# An antibody Fv against an MPN domain-containing protein

The target was an MPN domain-containing protein from an Acidobacteriota bacterium.

Target sequence: MKISGALMEQILGHARSGYPFEVCGVLLGRNGEGARRVDRVVPAVNRERDSPRVRYEIAPEDLVRIQREGRDEGREILGYYHSHPDHPARPSETDRRIAAEGLSDGVVHMVVGVERGERALPSAWVFRDRMTAFEEEPLEIE

Starting Fv, with VH and VL each numbered sequentially: VH: QVQLQESGPGLVKPSETLSLTCAVSGHSISDGVYYGWIRQPPGRGLEWIGSIHSDGDTKTNPSLKSRATISVDTSKNQFSLKLNSVTAADTAVYYCARDAYRYRVLLYWGQGTLVTVSS VL: DIQLTQSPSFLSASVGDRVTIICRASQGVDFLLAWYQQKPGKAPKLLIYAADKLKSGVPSRFSGSGSGTEFTLTISSLQPEDFATYYCQQLLSEPLTFGQGTKVEIK

Predicted starting complex, target first:
């Protein structure tokens, strides 16, 4: 997955500012030959009410709005990002269990580890239904 | 792994209260999604009755709101439906269901229980 | 309330046929439409979510399309296990209404 430094900083800044809660958002762009290219980032409101420190939810109406806006600009949803406050920049067992429900759509899951609200580290993953597991996707910051 | 099981009386007299419980197993009901009740009269289509979150936030079909109460008991990992003042029109198979995490779709369903309203 | 009307309500078809079921909404529902399959004596089973996304494990002969007020479920080559009743459901606004169903029977 390819993304500009400016867009990456938008994601990392969002993750730091939302500490100690999980933040989330949508990655928009075009799926080109050989790689996904993210060219727009849409921060979303985390609607999770029970465990916002360890889970996230994007409201259905927000997803509809984001998808419609992206399509009007010739963009598709390439993936989602969420933060892990004080946890590694990799999918948790909770993330794996949710993706295993079979509604993962083959998109990228970007996980941002945020150590003490200061150090933010990104990683990118794709859920493989056959393996019931996440596989890391190379992340190229341009 | 998530399993839902409806329970309650299969026969209810007109004007009485229909009471059903859905037991959730293999998963905690405090999981950040809505749980719902759906019914299906014999040979007919599906009707959404309402949904509840573990925090007690409830959404009910306006056509049933005056008679229907949905509640949750997180200590028992259960949620319930009460439907007051029933008539023969309330005869149906009643399903409990759970939403998926990322999309508002009914992913996990109980097997259903037939409730007959008859004198 | 948003009403969903399915066409046809009843369909007789042979194994191998291409089957098309239409769901029309009384108001726009964007992409918040799901399709379910129900066999006699069983609970409904999710096939399609977000109008056109196939749940993992559902055979690729099933597909969804459409936006706004008109949606289509297609079975590209009907199999013996596909004889069932199919329902659409809108998920934009409460009450979360279903279509009346389309029963697909063997010819």
């Amino acid at each position: 997955m390819k993304i500009s430094g400016a867009l990456m900083e938008q994601i990392l800044g969002h993750a730091r500012s939302g500490y100690p809660f999980e933040v989330c958002g949508v990655l928009l762009g075009r799926n080109g030959e050989g790689a996904r290219r993210v060219d727009r980032v849409v921060p979303a409101v985390n609607r999770e009410r029970d465990s916002p420190r360890v889970r996230y939810e994007i409201a259905p109406e927000d997803l509809v709005r984001i998808q419609r806006e992206g399509r009007d600009e010739g963009r598709e949803i390439l993936g989602y990002y969420h933060s892990h406050p004080d946890h590694p920049a990799r999918p948790s067992e909770t993330d794996r269990r949710i993706a295993a429900e079979g509604l993962s759509d083959g998109v990228v899951h970007m996980v941002v580890g945020v150590e003490r609200g200061e150090r933010a580290l990104p990683s990118a993953w794709v859920f493989r239904d056959r393996m019931t597991a996440f596989e890391e996707e190379p992340l190229e910051i341009e | 792994q998530v399993q839902l099981q409806e329970s309650g009386p299969g026969l209810v007299k007109p004007s009485e209260t229909l009471s059903l419980t859905c037991a959730v197993s293999g998963h905690s009901i405090s999981d950040g999604v809505y749980y719902g009740w759906i019914r299906q009269p014999p040979g007919r289509g599906l009707e959404w009755i309402g949904s509840i979150h573990s925090d007690g936030d409830t959404k009910t079909n306006p056509s049933l709101k005056s008679r229907a109460t949905i509640s949750v008991d997180t200590s028992k990992n259960q949620f319930s439906l009460k439907l007051n003042s029933v008539t023969a029109a309330d005869t149906a198979v009643y399903y409990c269901a759970r939403d998926a995490y990322r999309y508002r779709v009914l992913l996990y369903w109980g097997q259903g229980t037939l409730v007959t309203v008859s004198s | 309330d948003i009403q969903l009307t399915q066409s046809p309500s009843f369909l007789s078809a042979s194994v191998g046929d291409r089957v098309t079921i239409i769901c029309r909404a009384s108001q726009g529902v964007d992409f918040l439409l799901a399709w379910y399959q129900q066999k006699p004596g069983k609970a409904p089973k999710l096939l399609i979510y977000a109008a056109d996304k196939l749940k993992s494990g559902v055979p690729s002969r099933f597909s969804g399309s459409g936006s706004g007020t008109e949606f289509t479920l297609t079975i590209s080559s009907l199999q013996p296990e596909d004889f069932a009743t199919y329902y659409c459901q809108q998920l934009l606004s409460e009450p979360l209404t279903f279509g009346q169903g389309t029963k697909v029977e063997i010819k």

All structures and binding outcomes here were computed, and none was measured.

## The VH CDR3 loop and the VL loops

Let's talk about the first step: serine in place of VH Tyr108, isoleucine in place of VL Phe31 and glycine in place of VL Lys53. It hurt predicted binding. Phe31 had rested against target Gln67 and Arg71, whereas the smaller isoleucine lay against Val64. Glycine gave up the lysine's salt bridge to target Asp105, and serine lost the tyrosine's faint touch on target Glu101. Any of these losses could have mattered, and the starting design remained the running best.

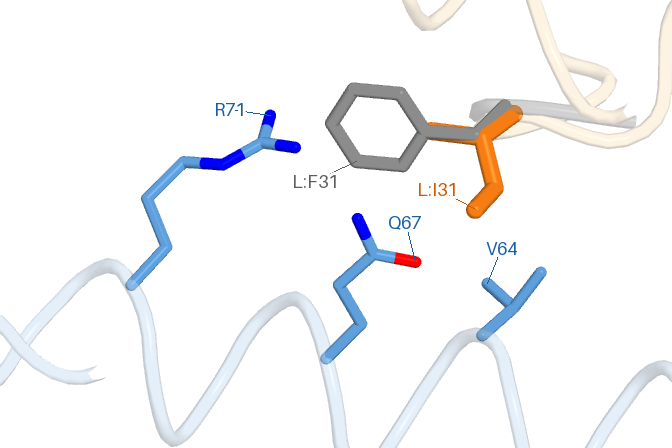
Isoleucine in place of VL Phe31 near target Val64, Gln67 and Arg71, with the old side chain gray, the new one orange and target residues blue. Here and below, any dashes link polar atoms that lie close in one sampled model; the discussion ignores those that don't recur across predictions.

Following the substitution of serine for VL Asp52, the binder was predicted to hold the target about as tightly as the running best. Neither residue made steady contact with the target, so the charge seemed dispensable. The mutation was not kept.

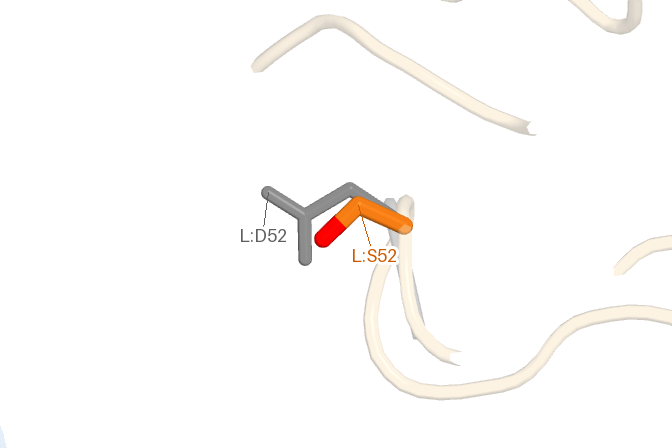
Serine in place of VL Asp52, with no target residue close enough to draw.

The consequence of glycine in place of VH Arg102, tyrosine in place of VL Phe31 and glutamine in place of VL Lys55 was greatly weakened predicted binding. Arg102 had leaned on target Tyr56, Phe31 on Gln67 and Arg71, and Lys55 had grazed target residues 101 to 103. The variant could not be placed reliably, so its new contacts were unknown. Glycine may have loosened CDR3, but the three effects could not be separated.

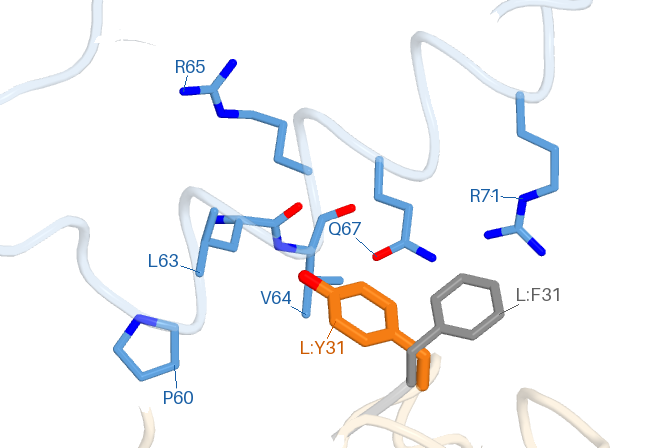
Tyrosine in place of VL Phe31, laid onto the earlier design's pose, near target Val64, Gln67 and Arg71.

Asparagine in place of VL Glu94, when put into the running best, shifted predicted binding favorably. Neither side chain held a steady target contact, and the gains appeared in VH. There Tyr103 settled against target Leu63, Arg104 formed a salt bridge with Glu61, and Tyr108 packed against Glu101. Removing a negative charge may have eased the approach to acidic target residues, though any such effect was indirect. This became the running best.

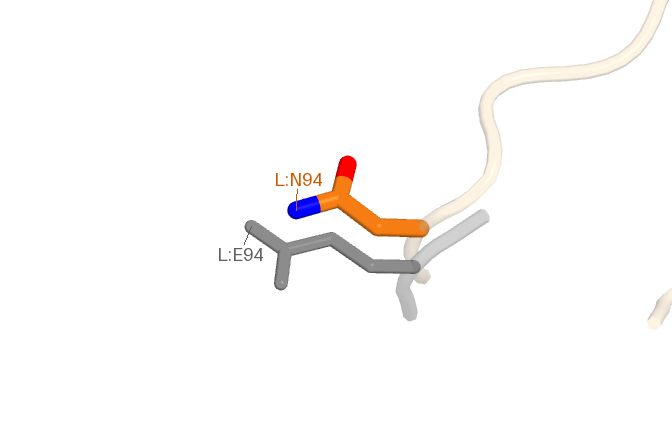
Asparagine in place of VL Glu94, with no target residue near enough to show.

When we introduced aspartate in place of VH Tyr108, what we saw was much looser predicted binding. The tyrosine ring had lain against target Glu101, and without it no trustworthy pose emerged. Aspartate offered little packing surface and would have brought a negative charge toward the glutamate, either of which could have hurt.

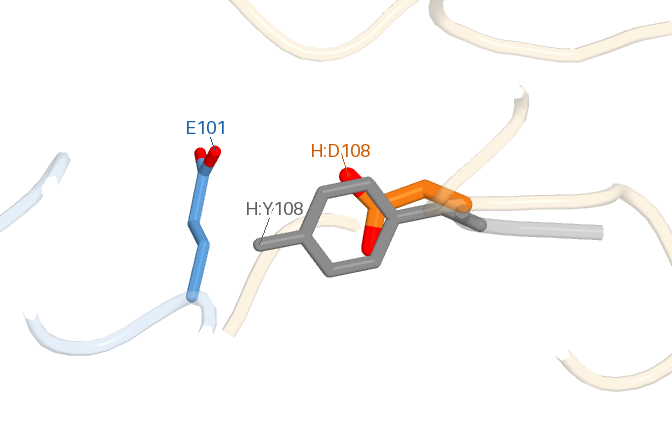
Aspartate in place of VH Tyr108, beside target Glu101.

## VH CDR2 and neighboring loops

Next came aspartate in place of VH Ser54, leucine in place of VH Tyr101 and glutamine in place of VL Ser56. Together they hurt predicted binding badly. Ser54 had only brushed target Asp50, and the new aspartate put like charges side by side. Leucine kept the tyrosine's contact with target Ile98 and backbone hydrogen bond to Glu101, but left Arg55 for Arg97 and Glu101. Glutamine preserved the serine's contacts with target Gly102 and Asp129. Elsewhere, VH Tyr103 lost a hydrogen bond to target Tyr80, and VH Arg104 its salt bridge. Repulsion was a plausible cause, though untested on its own.

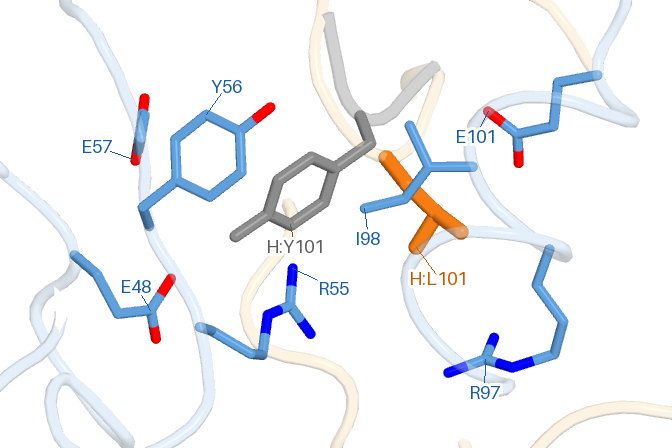
Leucine in place of VH Tyr101, among target Arg55, Arg97, Ile98 and Glu101.

With asparagine in place of VH Asp57, the binder was expected to bind about as tightly as the running best. Both residues only skimmed target Arg49. The starting design's salt bridge there had already faded, which probably left the charge little to do. Aspartate stayed.

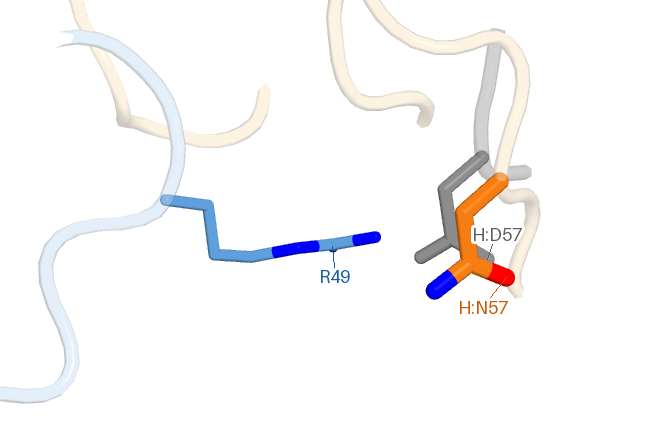
Asparagine in place of VH Asp57, near target Arg49.

The consequence of glutamate in place of VH His53, arginine in place of VL Lys53 and tyrosine in place of VL Ser56 was sharply weakened predicted binding. His53 had hydrogen-bonded to target Arg49 and Asp50, whereas glutamate ended up near the like-charged Glu57. Arginine, although still positive, failed to keep the salt bridge to target Asp105. Tyrosine retained the contacts with target Gly102 and Asp129, including a backbone hydrogen bond that needs no particular side chain. The first two mutations therefore looked the likelier causes.

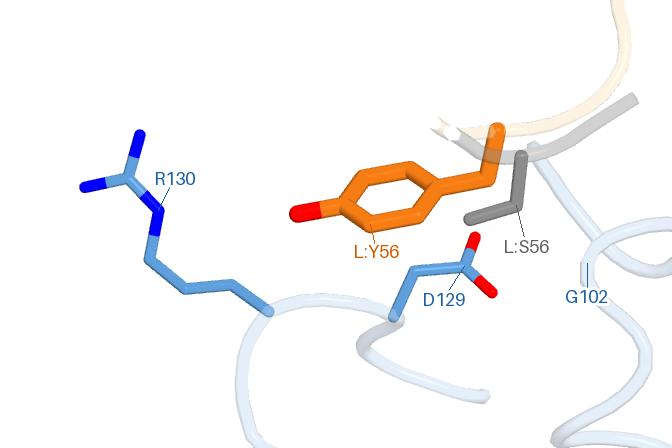
Tyrosine in place of VL Ser56, beside target Gly102, Asp129 and Arg130.

Tyrosine in place of VH Lys59, when put into the running best, shifted predicted binding unfavorably. Neither residue touched the target steadily, yet three VH interactions disappeared: Tyr34 with target Arg49, Tyr103 with Leu63 and Arg104 with Glu61. The contacts at position 59 did not explain those losses, and lysine stayed.

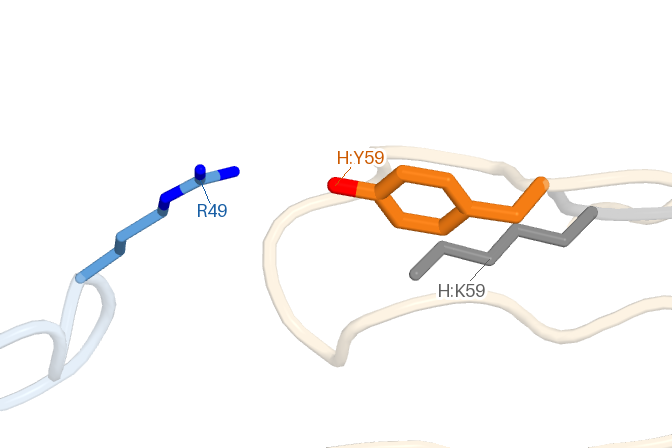
Tyrosine in place of VH Lys59, near target Arg49.

## VH CDR3 and the surface around target Ile98

When we introduced arginine in place of VH Tyr101, we saw looser predicted binding. Tyrosine had packed against target Arg55 and Ile98, with a backbone hydrogen bond to Glu101. Arginine kept Ile98 and found a salt bridge with Glu48, but it lost the hydrogen bond and sat close to the positive Arg55. The VL Lys53 salt bridge went too. A neutral ring apparently suited this mixed-charge surface better.

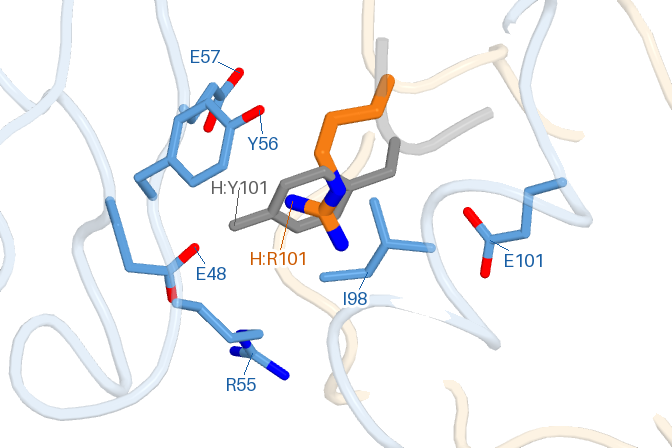
Arginine in place of VH Tyr101, among target Glu48, Arg55, Ile98 and Glu101.

Now take tyrosine in place of VH Lys59, phenylalanine in place of VH Arg102 and serine in place of VL Asp52. This step helped predicted binding. Arg102 had made only glancing contact with target Tyr56, Glu101 and Leu103. Phenylalanine nestled among Leu63, Tyr80, Ile98, Gly102 and His109, a largely nonpolar site well suited to an uncharged ring. The pose shifted, bringing VH His27 to target Glu101 and VH His53 to Arg47 and Glu57, while VH Tyr34 let go of Arg49.

Positions 59 and 52 still made no steady contact, and their mutations had earlier been unfavorable and neutral, respectively. That pointed to phenylalanine, although it was never tried alone. All three passed into the running best.

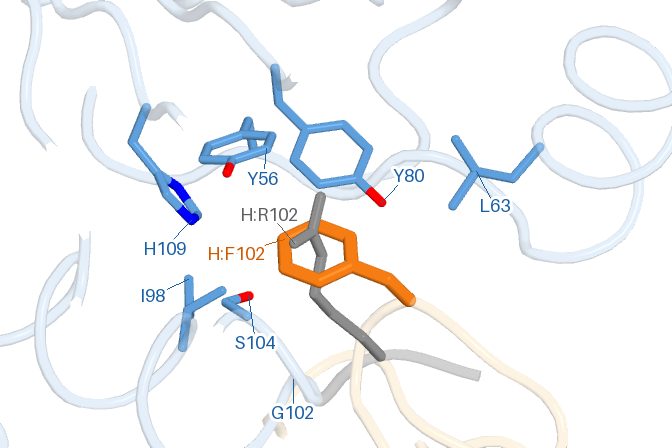
Phenylalanine in place of VH Arg102, among target Leu63, Tyr80, Ile98, Gly102 and His109.

Following the substitution of asparagine for VH Tyr108, the binder was predicted to bind far less tightly. Tyrosine had packed against target Glu101, while asparagine made no lasting contact, and VH His27 and Tyr101 also lost interactions with that glutamate. Since a neutral amide fared poorly, as aspartate had, loss of the ring seemed a better common explanation than charge.

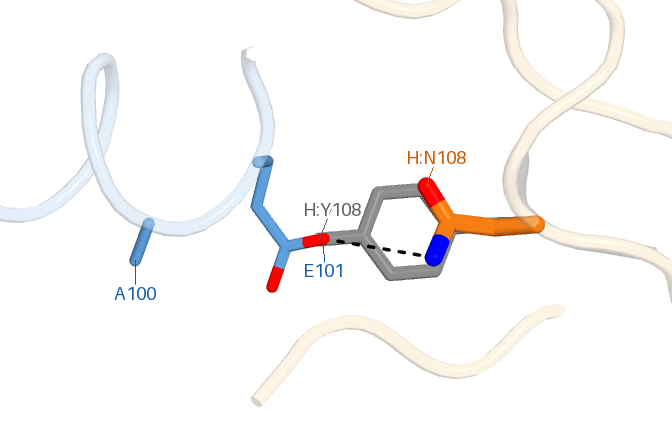
Asparagine in place of VH Tyr108, near target Ala100 and Glu101.

## VL CDR3 and the adjoining VH loops

The consequence of phenylalanine in place of VL Leu96 was strengthened predicted binding. Neither residue contacted the target steadily, but in VH, His53 gained packing against target Glu57, Tyr59 a hydrogen bond to Glu61, and Phe102 a contact with Ser104. This part of VL usually lies against VH, so the larger ring may have braced the binding loops. The variant became the running best.

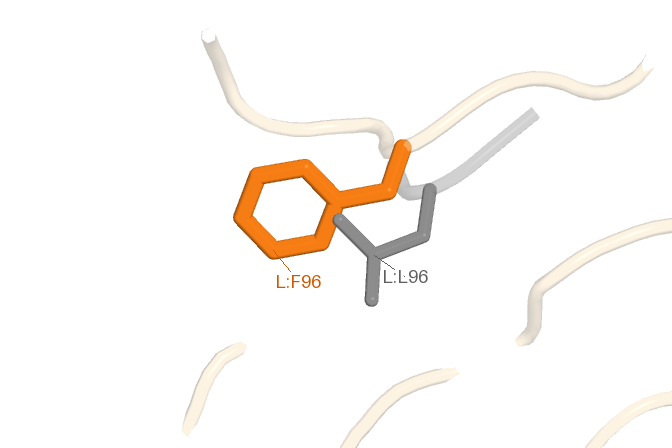
Phenylalanine in place of VL Leu96, with no target residue within drawing distance.

Histidine in place of VH Tyr34, histidine in place of VH Arg98 and methionine in place of VH Arg104, when put into the running best, shifted predicted binding very unfavorably. Tyr34 had rested on target Pro60, Arg98 had formed a salt bridge with Glu101, and Arg104 had lightly touched Pro60, Glu61 and Val64. The variant had no dependable pose. Histidine, shorter than arginine and mostly uncharged, would struggle to keep that bridge, but no single mutation could be blamed.

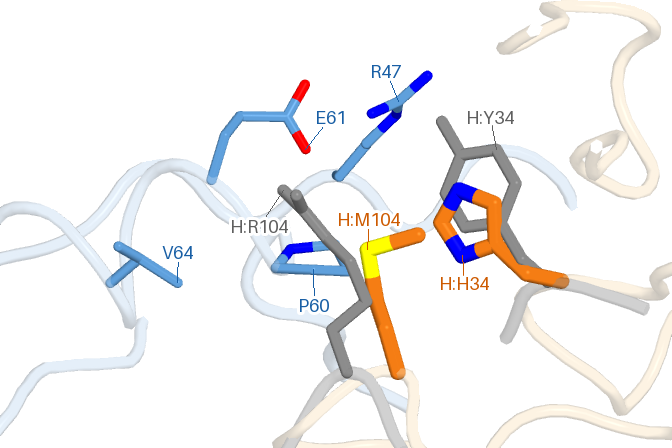
Histidine in place of VH Tyr34 and methionine in place of VH Arg104, near target Arg47, Pro60, Glu61 and Val64.

## The whole interface

The best design overall carried VH Tyr59 and Phe102 with VL Ser52, Asn94 and Phe96. Its interface was confidently modelled, and its predicted binding was far better than the starting design's.

Final Fv: VH: QVQLQESGPGLVKPSETLSLTCAVSGHSISDGVYYGWIRQPPGRGLEWIGSIHSDGDTYTNPSLKSRATISVDTSKNQFSLKLNSVTAADTAVYYCARDAYFYRVLLYWGQGTLVTVSS VL: DIQLTQSPSFLSASVGDRVTIICRASQGVDFLLAWYQQKPGKAPKLLIYAASKLKSGVPSRFSGSGSGTEFTLTISSLQPEDFATYYCQQLLSNPFTFGQGTKVEIK

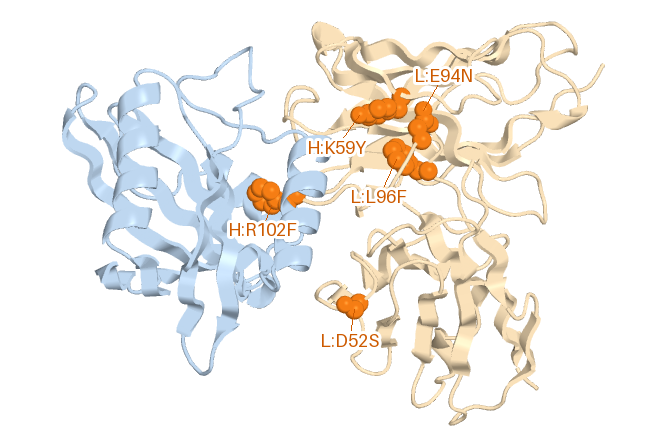
The final complex, with the target pale blue, the binder pale orange and side chains that differ from the start as orange spheres.

The predictions favored a VH CDR3 rich in aromatic and nonpolar side chains. Phe102 occupied the site formed by target Tyr80, Ile98 and His109, Tyr101 covered Ile98, and Tyr103 and Leu107 met Leu103. Target Glu101 was a hub, receiving a salt bridge from VH Arg98, hydrogen bonds from His27 and the Tyr101 backbone, and packing from the ring of Tyr108.

Around this core, the models favored complementary polar partners: VH His53 for target Glu57, VH Asp55 for Arg47 and VL Asp30 for Arg68. VL Phe31 lay across target Gln67, Arg68 and Arg71, and VL Tyr49 held Leu103. VH Tyr59 reached target Glu61 only after the pose had shifted and VL Phe96 was present. Away from direct contact, a neutral amide at VL 94 and an aromatic ring at VL 96 were each preferred.

The predictions argued against small polar residues at VH 108 and arginine at VH 101. More tentatively, because these mutations came in groups, they disfavored acids at VH 53 or 54, glycine at VH 102, and giving up VH Arg98 or VL Phe31.